# Reading a Binding Surface: A Small Helical Binder on a DUF5655 Domain

The surface in question is a sheet of strands edged by loops. Arginines and a lysine give it positive charge, a glutamate adds a negative spot, tyrosines and an isoleucine offer greasy ground, and a cluster of histidines sits to one side. It belongs to a DUF5655 domain-containing protein from an unclassified Candidatus Bathyarchaeota, and DUF marks a domain of unknown function. The binder is a 64-residue minibinder that covers this surface with two helices and the loop between them.

All the structures and binding outcomes here are computed predictions; none has been measured.

Target sequence: MRERLESLLERYSDIIASVEEFSLVERPGVAVLRLKLNLRDASTLYIREIWVRGRLEAYSYYRIVEGEVSEGWNNARHHPDIRTFPHHKHVGGRVEPLETPSLEAFLEAVRRALEDQAGEVRDRS

Starting binder sequence: MSPERRKLYDFLEEAWDAAQEQGFPDEDVYFLLRLVAKVEKGNINLTDEERERLSRVVAEIRAN

Backbone model:
Amino acid sequence: MRERLESLLERYSDIIASVEEFSLVERPGVAVLRLKLNLRDASTLYIREIWVRGRLEAYSYYRIVEGEVSEGWNNARHHPDIRTFPHHKHVGGRVEPLETPSLEAFLEAVRRALEDQAGEVRDRS
Amino acid sequence: MSPERRKLYDFLEEAWDAAQEQGFPDEDVYFLLRLVAKVEKGNINLTDEERERLSRVVAEIRAN
Repeated sequence: MRERLESLLERYSDIIASVEEFSLVERPGVAVLRLKLNLRDASTLYIREIWVRGRLEAYSYYRIVEGEVSEGWNNARHHPDIRTFPHHKHVGGRVEPLETPSLEAFLEAVRRALEDQAGEVRDRS
Repeated sequence: MSPERRKLYDFLEEAWDAAQEQGFPDEDVYFLLRLVAKVEKGNINLTDEERERLSRVVAEIRAN
């Protein structure tokens, strides 16, 4: 688990300004991750995972931009009509299907969002 | 982090965790997370509306 997380943090070091919190608590058959990342655009990621016997049982991945939730992924069982139930994401007040519910996919989506923002700034200057 | 800010942060984060574990609606989870973020950035002054809503959500957490 720790080696996976350290590898992910290195892979995404281009967008990460600092690791504000890294808490991994492991017991037989259970791992609980809390990860908080300050990004170079001044947004913050709040990451939680619960692993049971090597399977991701529960997760929440949130990006906070200027005090507001910009995007959130989780598997809380609130949206039974979504094709990927219980997996879903919140974008712009909408609930959308989430095909690849993983921390790696979330970090990649965040990287793409930051790249799009950089493209917009260059176009406007 | 000041002792007052640390105490409020820990309380809010625990409420946020409990709301997620108990399956609260996403709107409540998001509200709690916004408060967590606000306090982490150094603003421990909740508005009256925020205090009232927080009180309701916490009461529901404790009732379950």

Helix 1 of the binder carries Tyr9, Glu13, Trp16, Asp17 and Gln20 to the target. Gly23 and Phe24 sit in the loop, and helix 2 brings Asp26, Tyr30, Leu33 and Glu40. Each step below makes one swap in the best design so far, called the parent.

## The charged rim and the greasy middle

Step 1 is E13K, on helix 1. In the parent, Glu13 forms a salt bridge with the target's Arg34 and lies against it, but it also sits near the target's Glu21, a like charge. Gain, loss or no change from E13K?

Prediction: No change. The parent stays. Lys13 now forms a salt bridge with the target's Glu21 in place of the one with Arg34. The likely reason for the tie is that the target offers both charges here, so either sign finds a partner.

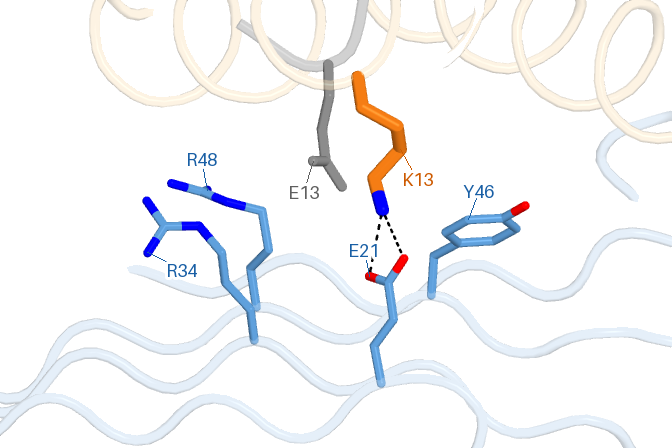
E13K beside target residues Glu21, Arg34, Tyr46 and Arg48, with the old side chain in gray, the new one in orange and the target's residues in blue. In every panel, a dashed line is a polar contact in that particular model; a bond that most other predictions lack is treated as absent in the text.

Step 2 is L33Y, in the middle of helix 2. Leu33 nestles against the target's Tyr46, Tyr62 and Ile64, a greasy contact. Is L33Y an upgrade?

Prediction: No, a downgrade, and a plain one. The parent stays. The model finds no placement it trusts for this variant, so its new contacts can't be read. Tyrosine is bulkier and carries a polar hydroxyl, which may suit this greasy spot poorly.

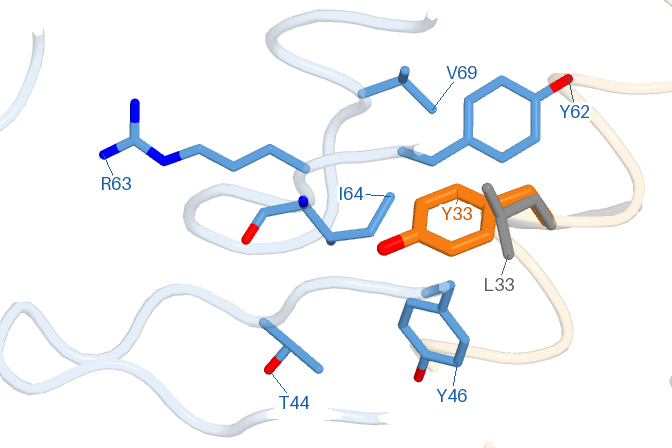
L33Y, laid onto the earlier design's pose, near target residues Thr44, Tyr46, Tyr62, Arg63, Ile64 and Val69.

## The loop and the lysine edge

Step 3 is F24N, in the loop. Phe24 reaches the target through its backbone, which hydrogen-bonds to His78. Would you please tell me where the F24N variant stands relative to the parent in terms of binding the target?

Prediction: Level with the parent, which stays. Asn24 keeps the same backbone hydrogen bond to the target's His78. That bond doesn't depend on the side chain, which probably explains why a large aromatic and a small polar residue come out alike.

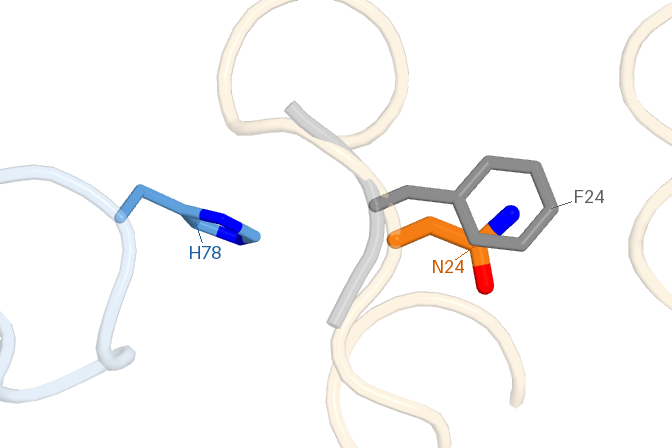
F24N beside the target's His78.

Step 4 is E40I, toward the end of helix 2. Glu40 forms a salt bridge with the target's Lys36, rests against it, and hydrogen-bonds to Tyr46, though the target's Glu20 is an unfriendly like charge nearby. Gain, loss or no change from E40I?

Prediction: Loss, a plain one. The parent stays, and the variant has no dependable modelled position. Isoleucine has neither charge nor hydrogen-bonding groups in its side chain, so it likely leaves the charged and polar neighbors unanswered.

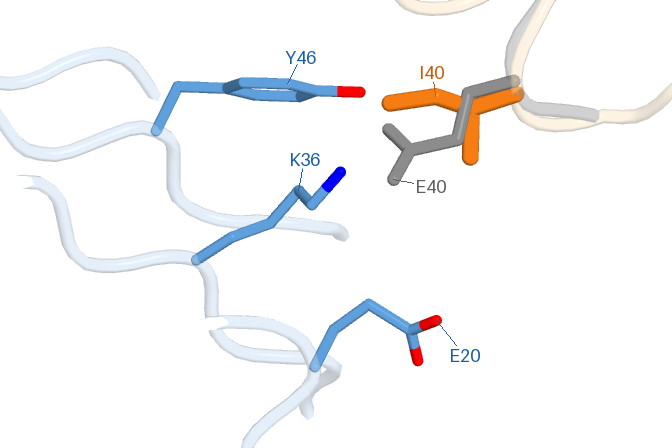
E40I, laid onto the earlier design's pose, near target residues Glu20, Lys36 and Tyr46.

Step 5 is E40R, at the same position and from the same parent, so the contacts at stake are again those with the target's Lys36 and Tyr46. Is E40R an upgrade?

Prediction: No, more of a sidegrade. The parent stays. Arg40 turns to other partners: it forms a salt bridge with the target's Glu20, lies along it, and hydrogen-bonds to Asn38. As at position 13, target residues of both charges are within reach, which may be why a reversed charge holds level here while a greasy side chain does not.

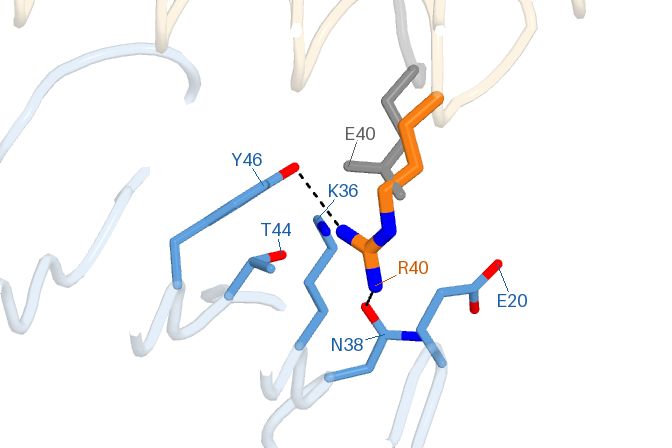
E40R beside target residues Glu20, Lys36, Asn38, Thr44 and Tyr46.

## The histidine cluster and Arg48

Step 6 is D26W, at the start of helix 2. Asp26 hydrogen-bonds to the target's His79, His88 and His90, and also sits against His90. Would you please tell me where the D26W variant stands relative to the parent in terms of binding the target?

Prediction: Behind the parent, plainly. The parent stays, and the model offers no reliable pose for Trp26. Tryptophan is much larger and can't replace aspartate's negative charge, so it probably gives up much of what the histidines were bonding to.

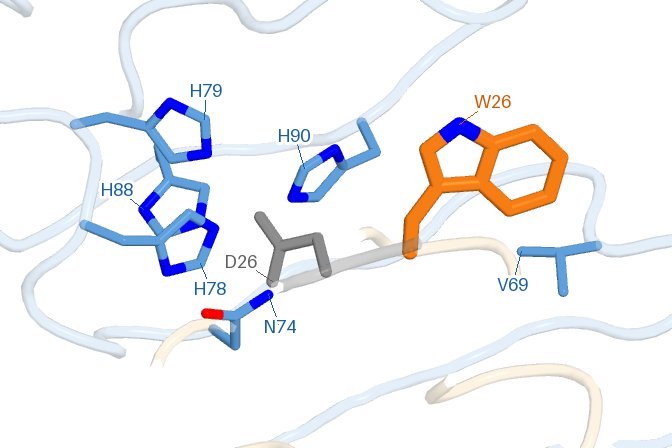
D26W near target residues Val69, Asn74, His78, His79, His88 and His90.

Step 7 is E21D, near the end of helix 1. Glu21 of the binder has no steady contact with the target. The swap keeps the negative charge and shortens the side chain. Gain, loss or no change from E21D?

Prediction: Gain, a plain one. E21D is carried forward as the new parent. Asp21 forms a salt bridge with the target's Arg48. Elsewhere, the binder's Gln20 now rests against Arg48 and Asp26 adds a hydrogen bond to the target's Asn74. The new charge pairing is a likely contributor, since the shorter acid finds a partner that the longer one didn't hold.

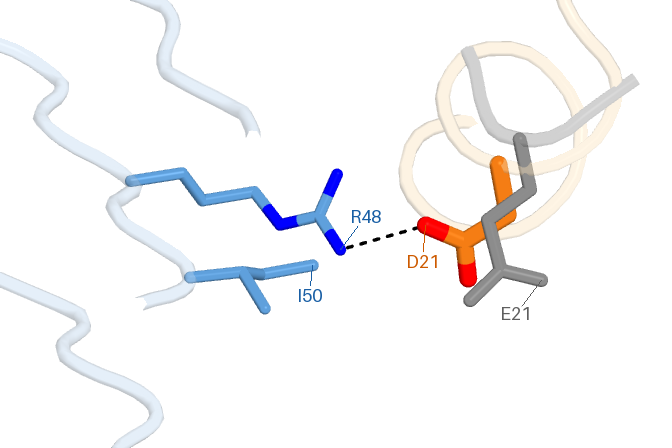
E21D beside target residues Arg48 and Ile50.

## The close-fitting center

Step 8 is A37L, on helix 2. Ala37 makes only slight contact with the target's Tyr46 and Ile64. Is A37L an upgrade?

Prediction: No, a downgrade, and a large one. The parent stays. The variant has no trustworthy modelled placement. Leucine is greasy like alanine but considerably bigger, so the likeliest problem is a lack of room.

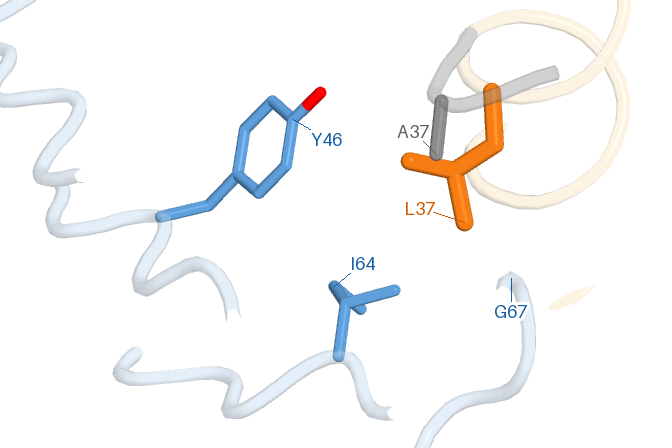
A37L near target residues Tyr46, Ile64 and Gly67.

Step 9 is D17W, on helix 1. In the current parent, Asp17 forms salt bridges with two target arginines, Arg34 and Arg48. Would you please tell me where the D17W variant stands relative to the parent in terms of binding the target?

Prediction: Behind the parent, by a wide margin. The parent stays, and no pose for Trp17 earns confidence. The swap removes a negative charge that serves two positive partners and puts a bulky neutral ring in its place, which probably accounts for much of the loss.

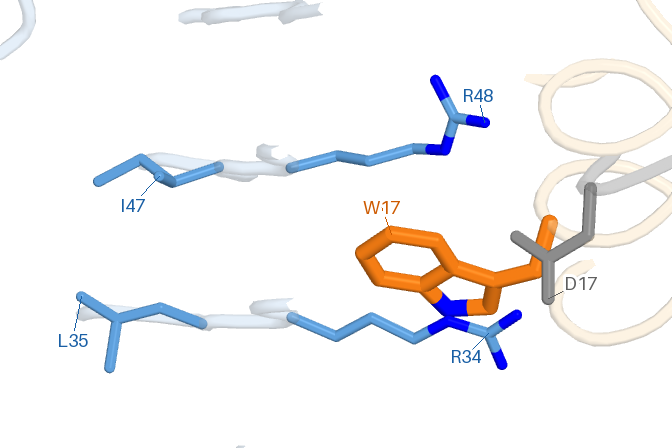
D17W near target residues Arg34, Leu35, Ile47 and Arg48.

Step 10 is W16R, next door on helix 1. Trp16 spreads over the target's Tyr46, Arg48 and Tyr62. Gain, loss or no change from W16R?

Prediction: No change. The parent stays. Arg16 sits near the target's Arg34, a like charge, and the binder's Glu40 no longer rests against Lys36. On paper those are all losses, so the contacts don't explain why the variant holds level.

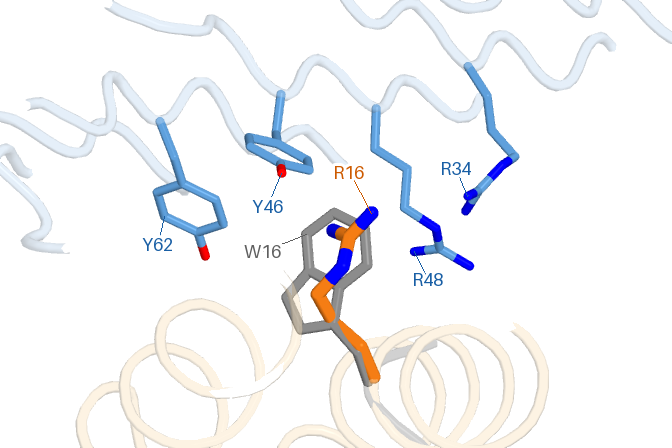
W16R beside target residues Arg34, Tyr46, Arg48 and Tyr62.

Step 11 is Q20F, further along helix 1. Gln20 hydrogen-bonds to the target's Ser60 and lies against Arg48. Is Q20F an upgrade?

Prediction: No, a downgrade, and again a large one. The parent stays, and the model can't place the variant with confidence. Phenylalanine's side chain can't make the hydrogen bond to Ser60, which is a likely part of the cost.

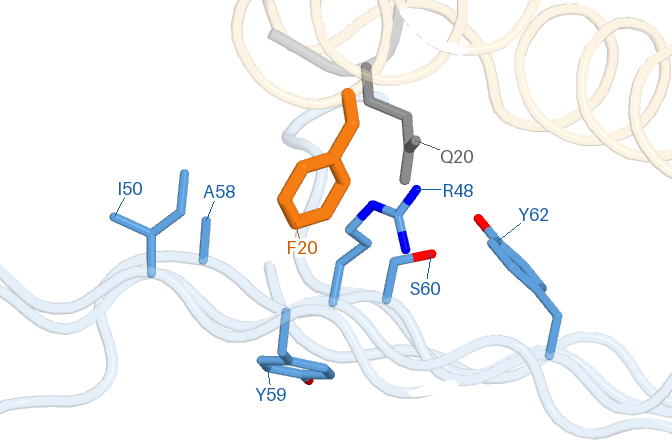
Q20F near target residues Arg48, Ile50, Ala58, Tyr59, Ser60 and Tyr62.

## Along helix 2

Step 12 is K41T, close to the end of helix 2. Lys41 has no lasting contact with the target. Would you please tell me where the K41T variant stands relative to the parent in terms of binding the target?

Prediction: Behind the parent, plainly. The parent stays. With no steady contact before and no reliable pose after, the contacts give no reason for this result.

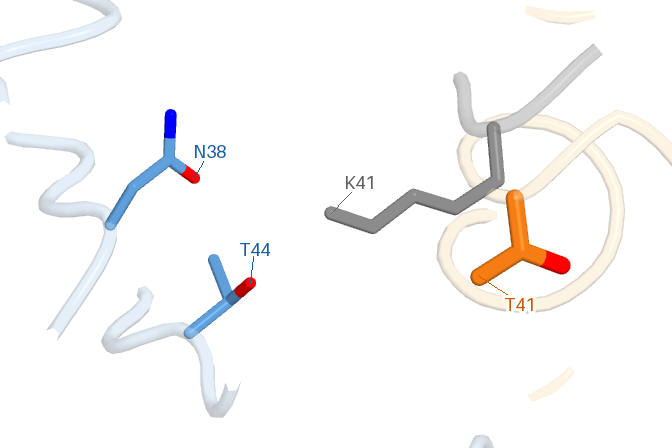
K41T near target residues Asn38 and Thr44.

Step 13 returns to Leu33 with L33I. Leucine still sits against the target's Tyr46, Tyr62 and Ile64, and isoleucine has the same number of atoms and a similar greasy character. Gain, loss or no change from L33I?

Prediction: Loss, a large one. The parent stays, and the variant has no pose worth reading. Size and polarity barely differ between the two, so the side chain's shape may be what matters. That also fits with tyrosine falling short here.

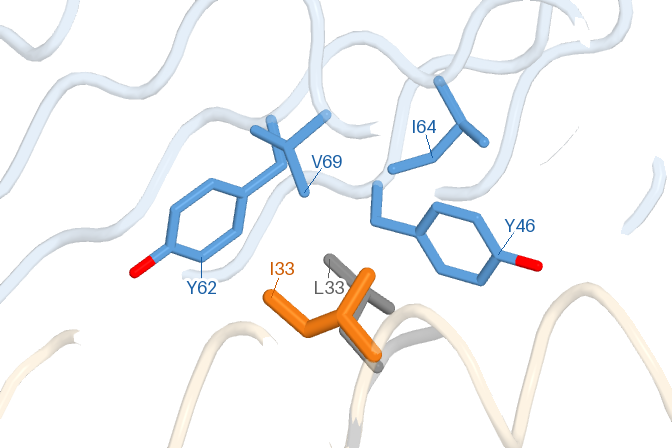
L33I near target residues Tyr46, Tyr62, Ile64 and Val69.

Step 14 returns to Glu40 with E40D. Glu40 holds the target's Lys36 through a salt bridge and close contact, and hydrogen-bonds to Tyr46. Aspartate keeps the charge on a shorter side chain. Is E40D an upgrade?

Prediction: Yes, an upgrade, and a plain one. E40D joins E21D in the new parent. Asp40 keeps every one of those contacts and also sits near the target's Glu20, a like charge. The listed contacts therefore don't show where the gain comes from.

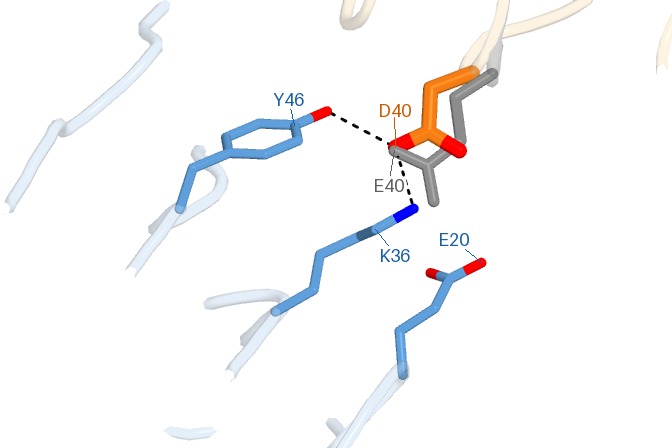
E40D beside target residues Glu20, Lys36 and Tyr46.

Step 15 returns to Trp16 with W16F, one aromatic for a smaller one. In the current parent, Trp16 rests against the target's Tyr62 alone. Would you please tell me where the W16F variant stands relative to the parent in terms of binding the target?

Prediction: Behind the parent, plainly. The parent stays. Phe16 keeps the contact with Tyr62, but the binder's Asp17 no longer lies against Arg48, nor Asp40 against Lys36. Those lost neighbors may contribute, though why phenylalanine trails when arginine held level remains unclear.

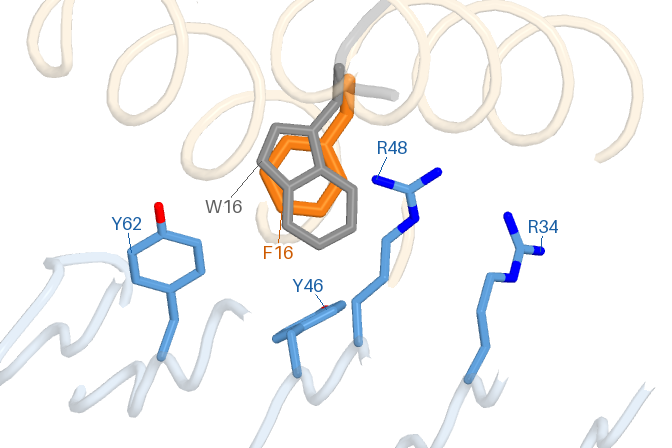
W16F beside target residues Arg34, Tyr46, Arg48 and Tyr62.

Step 16 is Y30H, in the first half of helix 2. Tyr30 rests against the target's Tyr62, Val69 and His90. Histidine is smaller, still aromatic and more polar. Gain, loss or no change from Y30H?

Prediction: Gain, a large one. Y30H is carried forward with E21D and E40D. His30 keeps all three of those contacts and adds a hydrogen bond to the target's Tyr62. A ring that can both fill the space and bond to a polar group is a plausible reason.

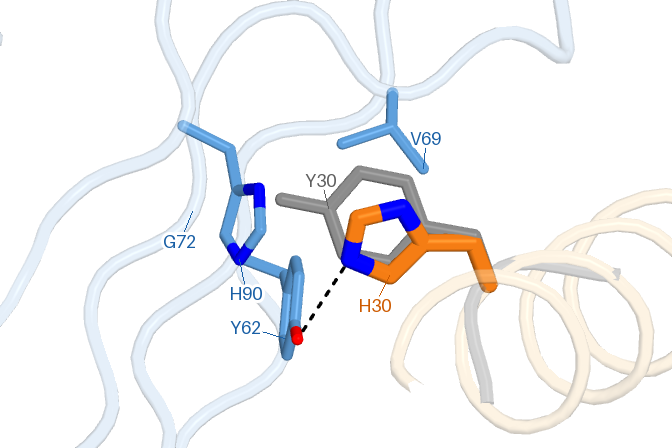
Y30H beside target residues Tyr62, Val69, Gly72 and His90.

## The start of helix 1

Step 17 is Y9K. Tyr9 hydrogen-bonds to the target's Lys36. Is Y9K an upgrade?

Prediction: No, more of a sidegrade. The parent stays. Lys9 sits near Lys36, a like charge, while the binder's Glu13 trades its salt bridge and close contact with Arg34 for a salt bridge with Lys36. That exchange may help to balance the lost hydrogen bond.

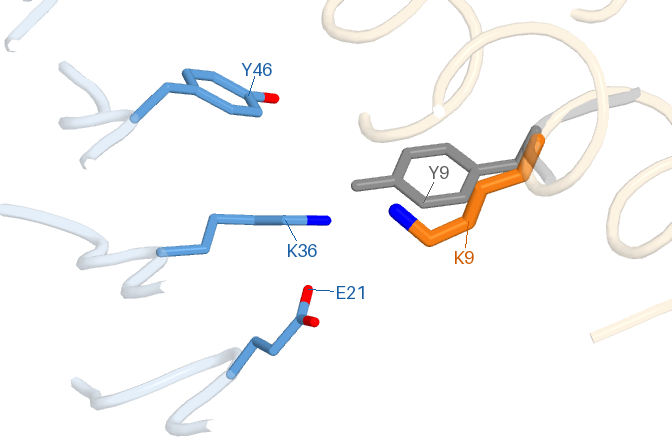
Y9K beside target residues Glu21, Lys36 and Tyr46.

## The best design

The best design is the starting binder with E21D/E40D/Y30H, and it is predicted to bind far better than the start.

Final binder sequence: MSPERRKLYDFLEEAWDAAQDQGFPDEDVHFLLRLVAKVDKGNINLTDEERERLSRVVAEIRAN

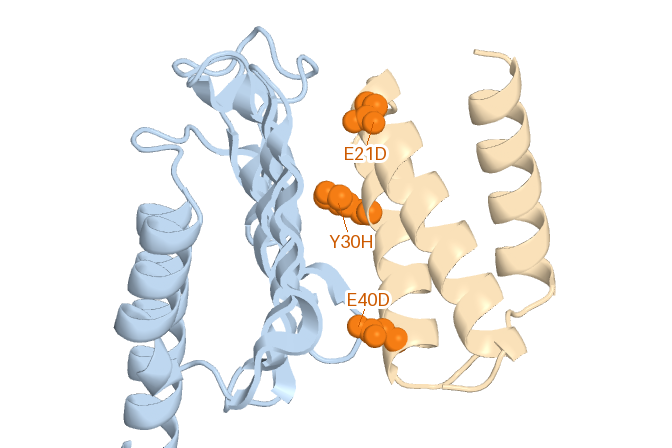
The whole final complex, with the target in pale blue, the binder in pale orange, and the side chains that differ from the start as orange spheres.

## What this target wants from a binder

The predictions favor short acids facing the target's positive residues. Asp17 serves Arg34 and Arg48, Asp21 also pairs with Arg48, and Asp40 holds Lys36. At position 40 arginine is tolerated and isoleucine is not, so a charged side chain looks useful, with aspartate the best of those tried. Position 13 accepts either charge.

Near the histidines, the predictions favor a small acid at position 26 over a bulky ring. At position 30 they favor histidine, which combines aromatic contact with a hydrogen bond to Tyr62. Position 20 calls for a polar side chain that can reach Ser60, and phenylalanine is a poor stand-in.

The center rewards a close fit: leucine at position 33, where neither tyrosine nor isoleucine serves, and small alanine at position 37, where leucine appears too big. In the loop, the backbone at positions 23 and 24 bonds to His78, and the side chain at 24 seems free to vary. Position 9 tolerates tyrosine or lysine.

Two positions call for caution. At 16, tryptophan and arginine come out level while phenylalanine falls behind, and at 41 threonine costs predicted binding without a visible cause. Keeping the original residues there is the safer choice. Above all, the predictions advise against adding bulk or grease where the target offers charge and hydrogen bonds.